The target was a DUF6894 domain-containing protein from Caulobacterales.

Target sequence: MRYFFQLSDGHVLTDDEGEVFDNLDSAKVEAARIAGEWLRDNADEFAHEGTLLVEVLDERRAVLATVAVEANAPTGTVH

Starting minibinder: MSSRERRILFSALWLAQKVARELGRPYSISELRELLGMRVEARPRGGDDDDYRDTITITVKRYSDDVDELVRALARRLRARGIRVIVDYV

Folding the sequences together gives this model.
Amino acid sequence: MRYFFQLSDGHVLTDDEGEVFDNLDSAKVEAARIAGEWLRDNADEFAHEGTLLVEVLDERRAVLATVAVEANAPTGTVH
Amino acid sequence: MSSRERRILFSALWLAQKVARELGRPYSISELRELLGMRVEARPRGGDDDDYRDTITITVKRYSDDVDELVRALARRLRARGIRVIVDYV
């Protein structure tokens, strides 16, 4: 099946070509790698934004899975 | 396009959009694709190629001073990450 990937940190970037994977779990692995390489290259920007989403989409652009990474202050007061 | 080439392309396109906002010209991804072409060639793993770096070729589809400023800033940022950048004006 062909899967597409969408990267979001408040601004959105979507893969136009996609890639064929055997199953959704394999596509999730690719989404995780996209997220990891983005974090490596953009750590300073990520600390400011606080959220990254990488979504796995089908050919109809429906979201099948999400890899979410957050670096936000926990709920509750900090001194 | 390979998985690795897609990851490089995503990084470059995301950075281009960010640089455009920083320059006061917030292009959408659709607008960036109309102004620029990007071709990514990941470094081969076999080592038979004398090119040891990932390469991005940026094609300027429509020239303007604003686009040239964007491309120069983008290329500088990508080169700082160790990527070979070729800018092709058509």
């Amino acid at each position: 099946m062909r899967y597409f990937f969408q990267l979001s940190d408040g601004h959105v970037l979507t893969d136009d070509e996609g890639e064929v994977f055997d199953n959704l779990d394999s596509a999730k692995v690719e989404a995780a790698r996209i997220a990891g390489e983005w974090l490596r290259d953009n750590a300073d920007e990520f600390a400011h934004e606080g959220t990254l989403l990488v979504e796995v989409l089908d050919e109809r652009r429906a979201v099948l899975a999400t890899v979410a990474v957050e670096a936000n202050a926990p709920t509750g007061t900090v001194h | 396009m390979s998985s690795r080439e897609r990851r490089i392309l995503f990084s470059a396109l995301w950075l281009a959009q960010k640089v455009a906002r920083e320059l006061g010209r917030p292009y959408s991804i659709s607008e960036l694709r109309e102004l620029l072409g990007m071709r990514v060639e990941a470094r081969p793993r076999g080592g038979d190629d004398d090119d040891y770096r990932d390469t991005i070729t940026i094609t300027v589809k429509r020239y303007s001073d604003d686009v040239d400023e964007l491309v120069r800033a983008l290329a500088r940022r990508l080169r700082a990450r160790g990527i070979r950048v070729i800018v092709d004006y058509v």

All structures here were predicted, and every effect comes from a computed assessment of the interface, not from an experiment.

The first trial paired R7I with R81F and was predicted to weaken binding. Arg7, on the binder's first helix, had formed salt bridges with the target's Glu30 and Glu37, whereas binder Arg81 only grazed target Asp41. The variant could not be placed reliably. Losing the salt bridges was a likely cause, though the edits were not separated.

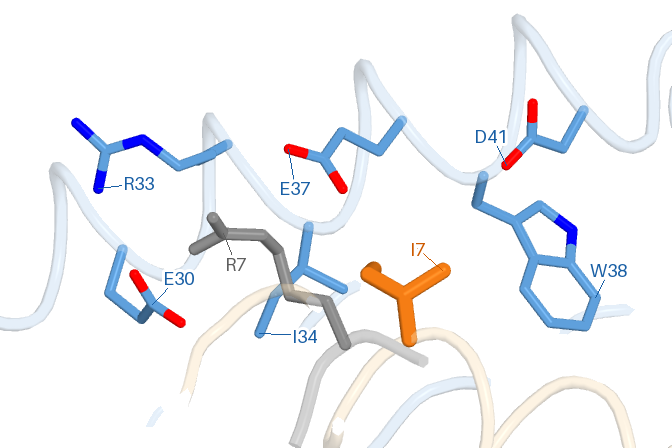
R7I near target Glu30, Arg33, Ile34 and Glu37, with the old side chain gray, the new one orange and target residues blue. Dashes in these pictures mark polar contacts in a single prediction; the description keeps to bonds found in a majority of the models.

In trial 2, S3R was disfavored by the calculation. The binder's Ser3 had hydrogen-bonded to target Glu19. Arginine might seem a natural partner for that acid, but no dependable pose emerged, and the contacts did not explain why.

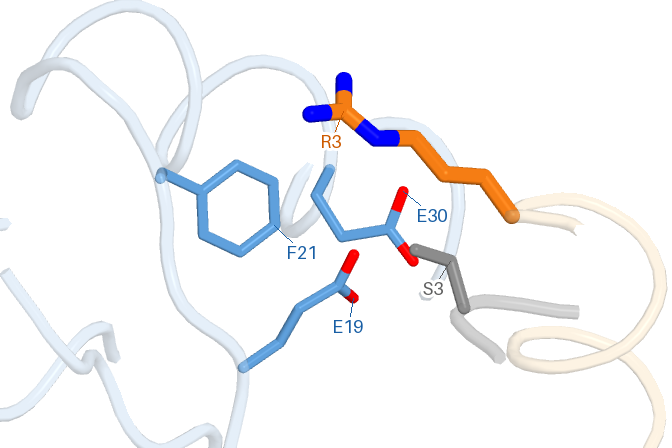
S3R beside target Glu19, Phe21 and Glu30.

Y63D, in trial 3, left predicted affinity essentially unchanged. Neither residue at this binder loop position touched the target consistently, and only a few contacts shifted elsewhere. The starting sequence remained the working design.

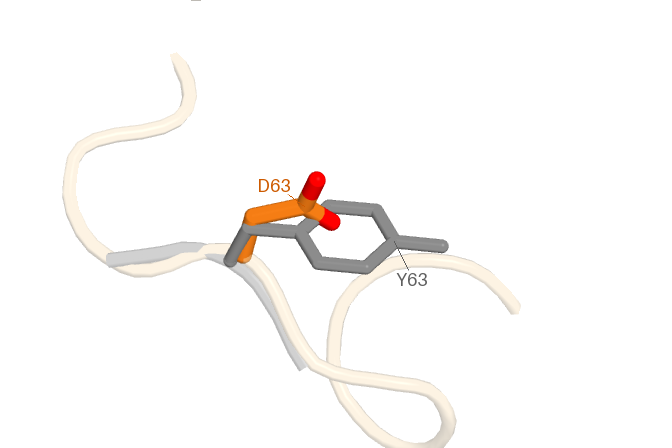
Y63D, with the old binder laid onto the new pose and no target residue close enough to draw.

Trial 4 combined L13K, W14I and R21K, and predicted affinity decreased. The binder's Trp14 had lain against target Leu7, Asp9, Leu13 and Trp38, its Leu13 against the target's own Leu13, and its Arg21 against His11. The new arrangement was uncertain, but shrinking an aromatic residue and adding charge may have spoiled the fit to this largely hydrophobic patch.

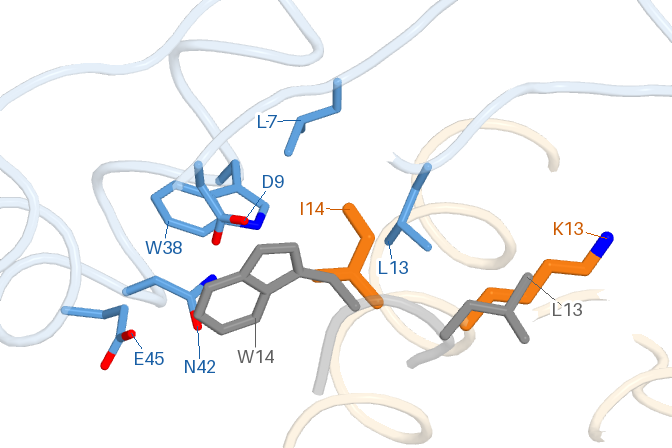
W14I and L13K near target Leu7, Asp9, Leu13 and Trp38.

R7K and K18R, in trial 5, were together predicted to weaken binding. Both preserved charge, yet the model could not settle on a complex. Lysine may have been a poor substitute for binder Arg7, whose longer, forked side chain spanned target Glu30 and Glu37. The edit at binder Lys18, which had rested against target Glu45, could also have contributed.

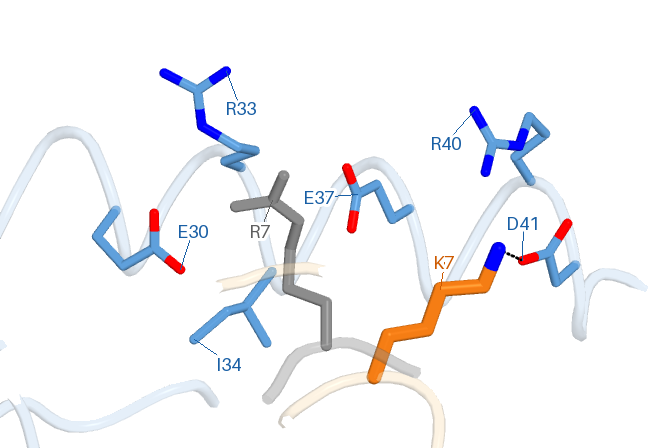
R7K among target Glu30, Arg33, Ile34 and Glu37.

The calculation disfavored S11L in trial 6. The binder's Ser11 had only brushed target Asp41, and the leucine variant had no trustworthy pose. A larger side chain may not have fitted among these particular neighbors.

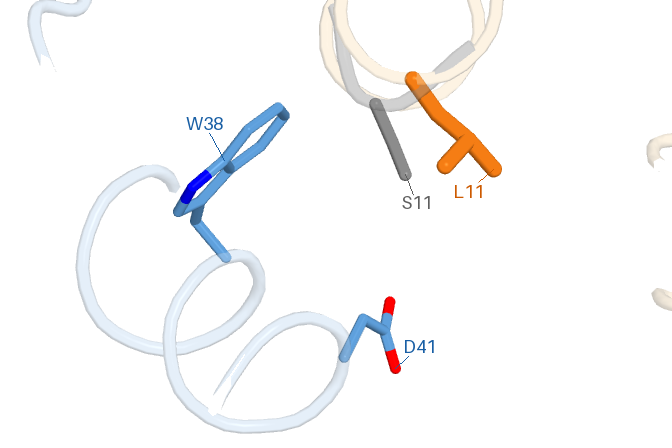
S11L near target Trp38 and Asp41.

With R6S in trial 7, predicted affinity decreased sharply. Binder Arg6 had lain against target Phe5 and formed salt bridges with Asp15, Glu19 and Glu30. The variant's placement was unresolved, but serine lacks both the charge and the reach to engage such an acidic cluster.

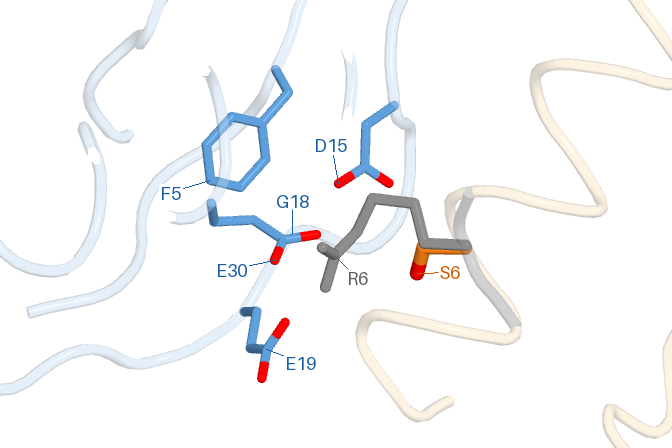
R6S laid onto the earlier pose, near target Phe5, Asp15, Glu19 and Glu30.

Trial 8 introduced R6H, R7H and R77H, a set disfavored by the calculation. Binder Arg77 had no lasting contact, while Arg6 and Arg7 had both paired with target acids. No reliable complex was found, plausibly because histidine is shorter and mostly uncharged at neutral pH.

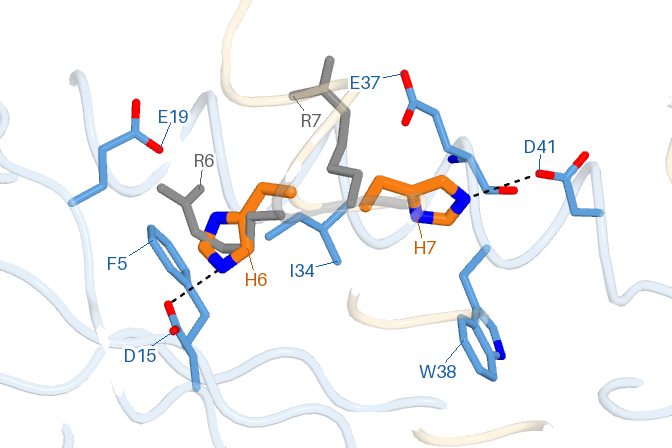
R6H and R7H near target Asp15, Glu19, Ile34 and Glu37.

Q17P was predicted to weaken binding in trial 9, and left the pose in doubt. Binder Gln17 had only skimmed target His11 and Val12, so the cost probably lay in the backbone: proline lacks the amide hydrogen that a helix needs and tends to kink it.

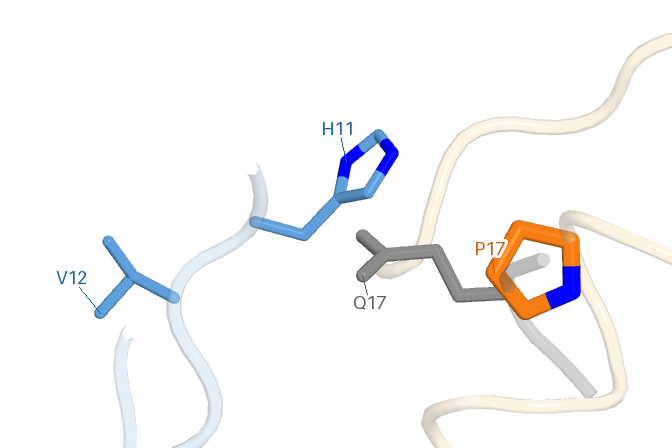
Q17P beside target His11 and Val12.

In trial 10, F10G was strongly disfavored by the calculation. The binder's Phe10 had nestled among target Phe5, Leu13, Thr14, Asp15 and Ile34. The variant could not be positioned with confidence. Glycine presumably left this space empty, and its flexibility may also have loosened the helix.

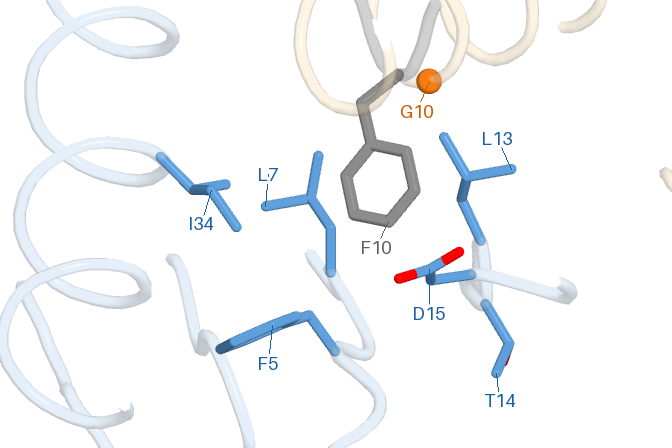
F10G laid onto the earlier pose, near target Phe5, Leu13, Thr14, Asp15 and Ile34.

Trial 11 brought together F10L, W14F and A42P, and predicted affinity increased. The binder shifted on the target. Its Leu10 kept only Phe5 and Asp15 as partners, while its Phe14 retained Leu7, Leu13 and Trp38 and reached Phe5, Thr14 and Asp15. Binder Lys18 gained a salt bridge to target Asp9, although Arg6 lost the one to Asp15. Pro42, in a binder loop, made no regular contact. The smaller hydrophobic pair may have seated the helix better, but no edit could be credited alone. All three entered the working design.

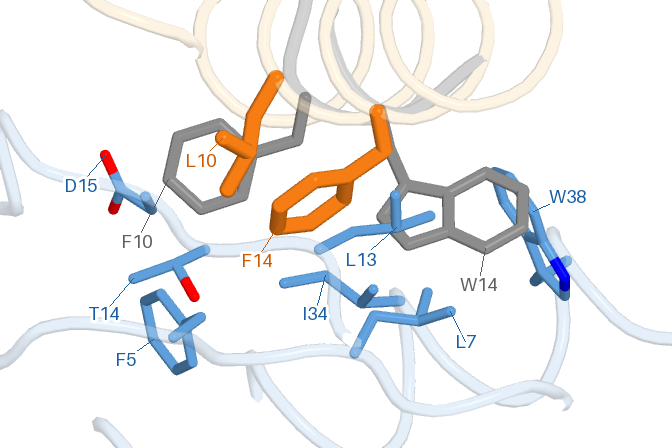
W14F and F10L near target Phe5, Leu7, Leu13, Asp15 and Trp38, with the old binder laid onto the new pose.

R7N, in trial 12, was predicted to weaken binding greatly and gave no credible pose. Binder Arg7 had still bridged target Glu30 and Glu37 and lain against Ile34. As a lone edit, this short, neutral replacement suggested that those interactions outweighed any repulsion from the target's nearby Arg33.

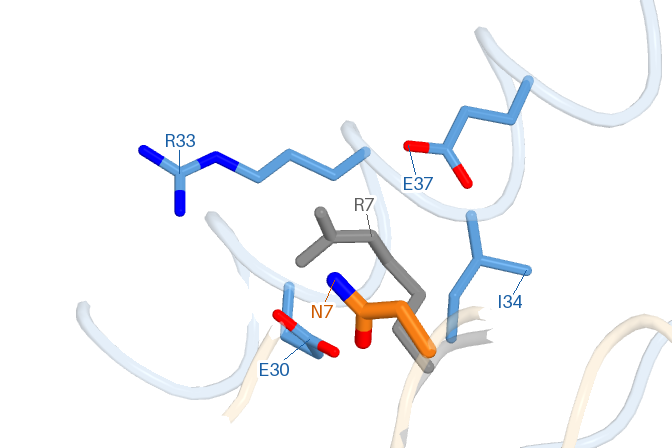
R7N laid onto the earlier pose, near target Glu30, Arg33, Ile34 and Glu37.

Predicted affinity decreased steeply with R6K, R7H and F14L in trial 13. These edits altered the binder's salt bridges to target Glu19, Glu30 and Glu37 and removed the ring at the center of the interface. With no secure pose, the loss could not be divided among them.

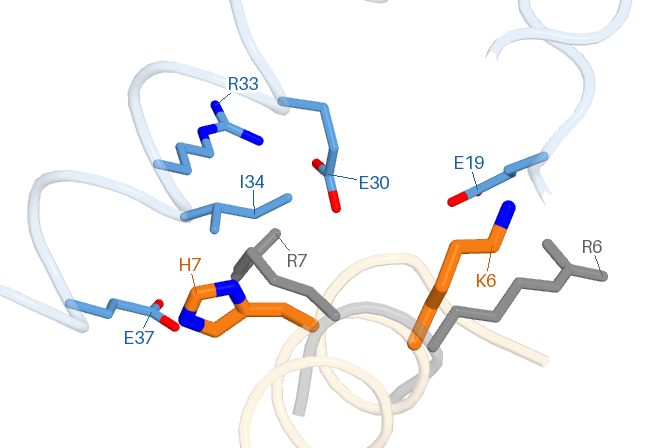
R7H and R6K laid onto the earlier pose, near target Glu19, Glu30 and Glu37.

Trial 14 repeated S11L, which was favored by the calculation. Binder Ser11 had made only glancing contact with target Trp38, whereas leucine packed against Glu37, which Arg7 no longer packed on but still paired with by charge. The shift in trial 11 may have made room for leucine, a reminder that an edit's effect depends on its surroundings. Leu11 was carried forward.

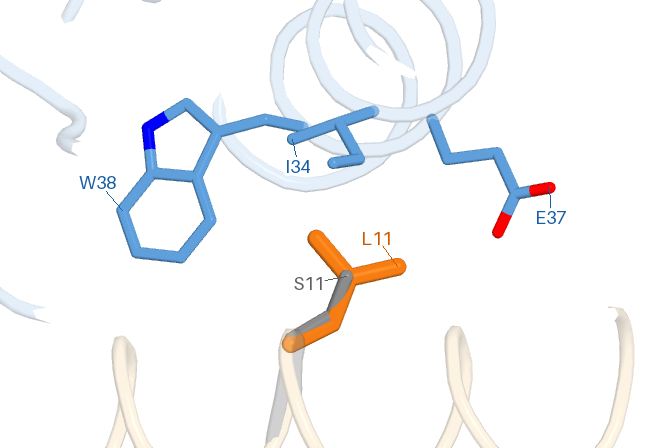
S11L beside target Ile34, Glu37 and Trp38.

F14Y caused a large decrease in predicted affinity in trial 15. The binder's Phe14 had been surrounded by target residues including Phe5, Leu7, Leu13 and Trp38. Tyrosine adds only a hydroxyl, yet the pose became unreliable, perhaps because that polar tip found neither room nor a hydrogen-bonding partner.

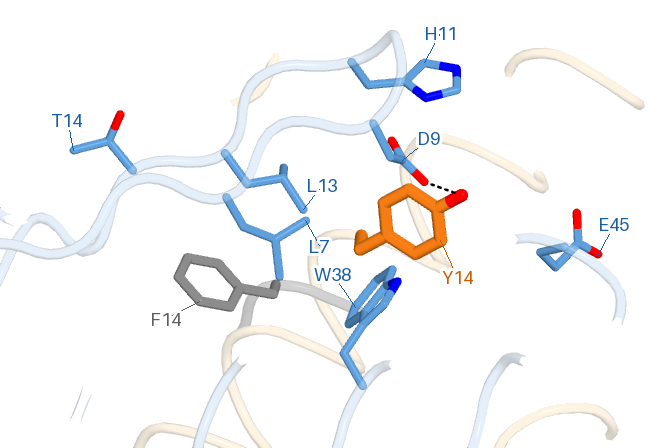
F14Y near target Leu7, Leu13, Thr14 and Trp38.

Trial 16 joined F14Y with Q17K and I29H, and the calculation strongly disfavored the combination. Binder Gln17 had hydrogen-bonded to the side chain and backbone of target Thr14, and binder Ile29 had rested on Asp15 and Asp16. The complex was again unresolved. Tyrosine alone could account for that, so little was learned about the other edits.

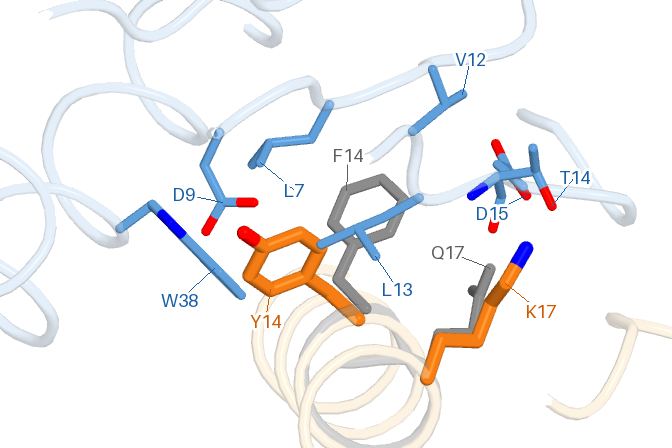
F14Y and Q17K laid onto the earlier pose, near target Leu13, Thr14 and Trp38.

S3R and R21H, in trial 17, were predicted to strengthen binding. Where binder Ser3 had offered a hydrogen bond to target Glu19, arginine formed a salt bridge, hydrogen-bonded to the Val20 backbone and lay against Phe21 and Glu30. Binder His21 kept its predecessor's contact with target His11, while binder Arg81 lost a salt bridge to Asp41. The new contacts pointed to Arg3, but it was not tested alone in this background, which had changed since trial 2. Both edits joined the working design.

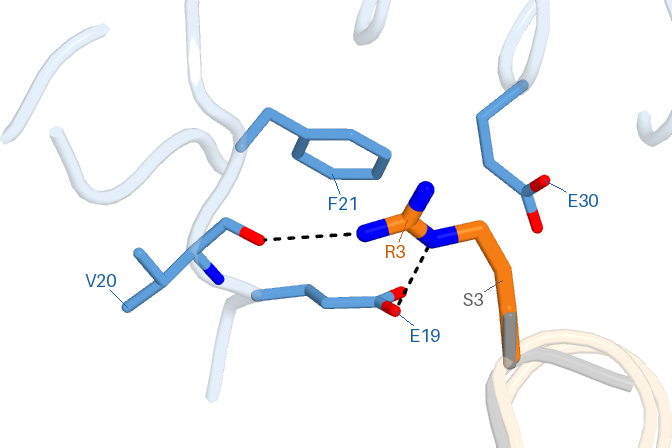
S3R beside target Glu19, Val20, Phe21 and Glu30.

In trial 18, L13K, Q17V and R79A decreased predicted affinity. The binder's new Lys13 gained a salt bridge to target Glu17, and its position 79 stayed out of contact. However, binder Val17 could not reproduce glutamine's hydrogen bonds to target Thr14, and binder Phe14 lost touch with target Phe5. These losses apparently outweighed the new charge pair.

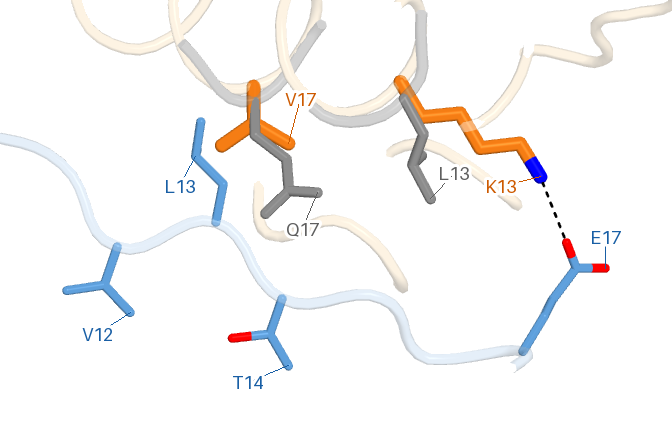
Q17V and L13K near target Val12, Leu13, Thr14 and Glu17.

Trial 19 made L11F and K18R, which were predicted to weaken binding substantially. Binder Phe11 kept leucine's contact with target Trp38 but exchanged Glu37 for Asp41. Binder Arg18 retained the salt bridge to target Asp9 and added a hydrogen bond to His11, but lost the salt bridge to Glu45. Binder Arg7 also left target Ile34. The bulkier pair may have disturbed the fit, though the contacts did not clearly explain so large a drop.

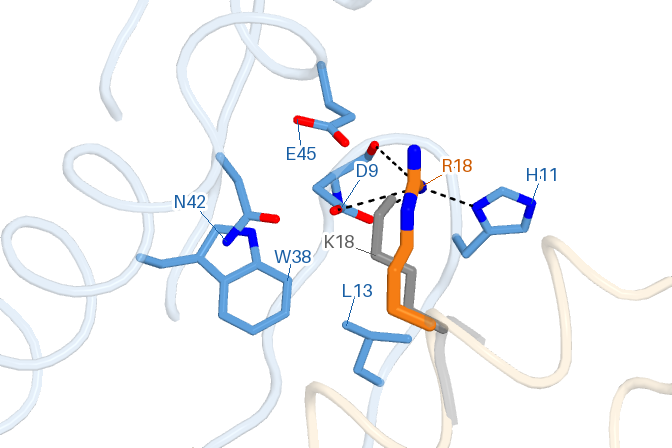
K18R among target Asp9, His11, Leu13, Trp38 and Glu45.

The best design overall was the working design from trial 17, carrying S3R, F10L, S11L, W14F, R21H and A42P. Its interface was modelled with confidence, and its predicted affinity was far above that of the start.

Final sequence: MSRRERRILLLALFLAQKVAHELGRPYSISELRELLGMRVEPRPRGGDDDDYRDTITITVKRYSDDVDELVRALARRLRARGIRVIVDYV

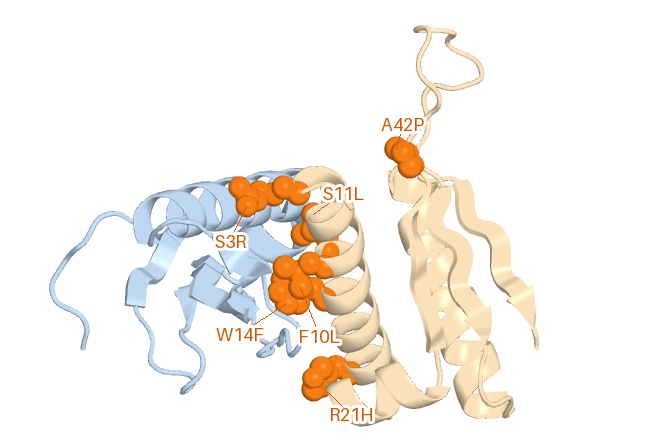
The final complex, with the target pale blue, the binder pale orange and side chains that differ from the start as orange spheres.

Taken together, the predictions favored a binder whose first helix presented a hydrophobic center flanked by positive charge. At the center, they favored binder Phe14 against target Phe5, Leu7, Leu13 and Trp38, supported by Leu10 on Phe5 and, in the shifted pose, Leu11 on Glu37 and Trp38. At one end, arginines at binder positions 3, 6 and 7 met the target's acidic Glu19, Glu30 and Glu37. At the other, binder Gln17 hydrogen-bonded to target Thr14, and Lys18 paired with Asp9 and Glu45. Binder Arg33 and Arg77 added salt bridges from the other helices.

The predictions argued most clearly against short, neutral residues at binder positions 6 and 7, glycine at 10, tyrosine at 14 and proline at 17. Larger side chains at 11 and 18 were disfavored in combination. Even edits that preserved charge deserved caution, since the modelled interface appeared to depend on each side chain's reach and shape as well.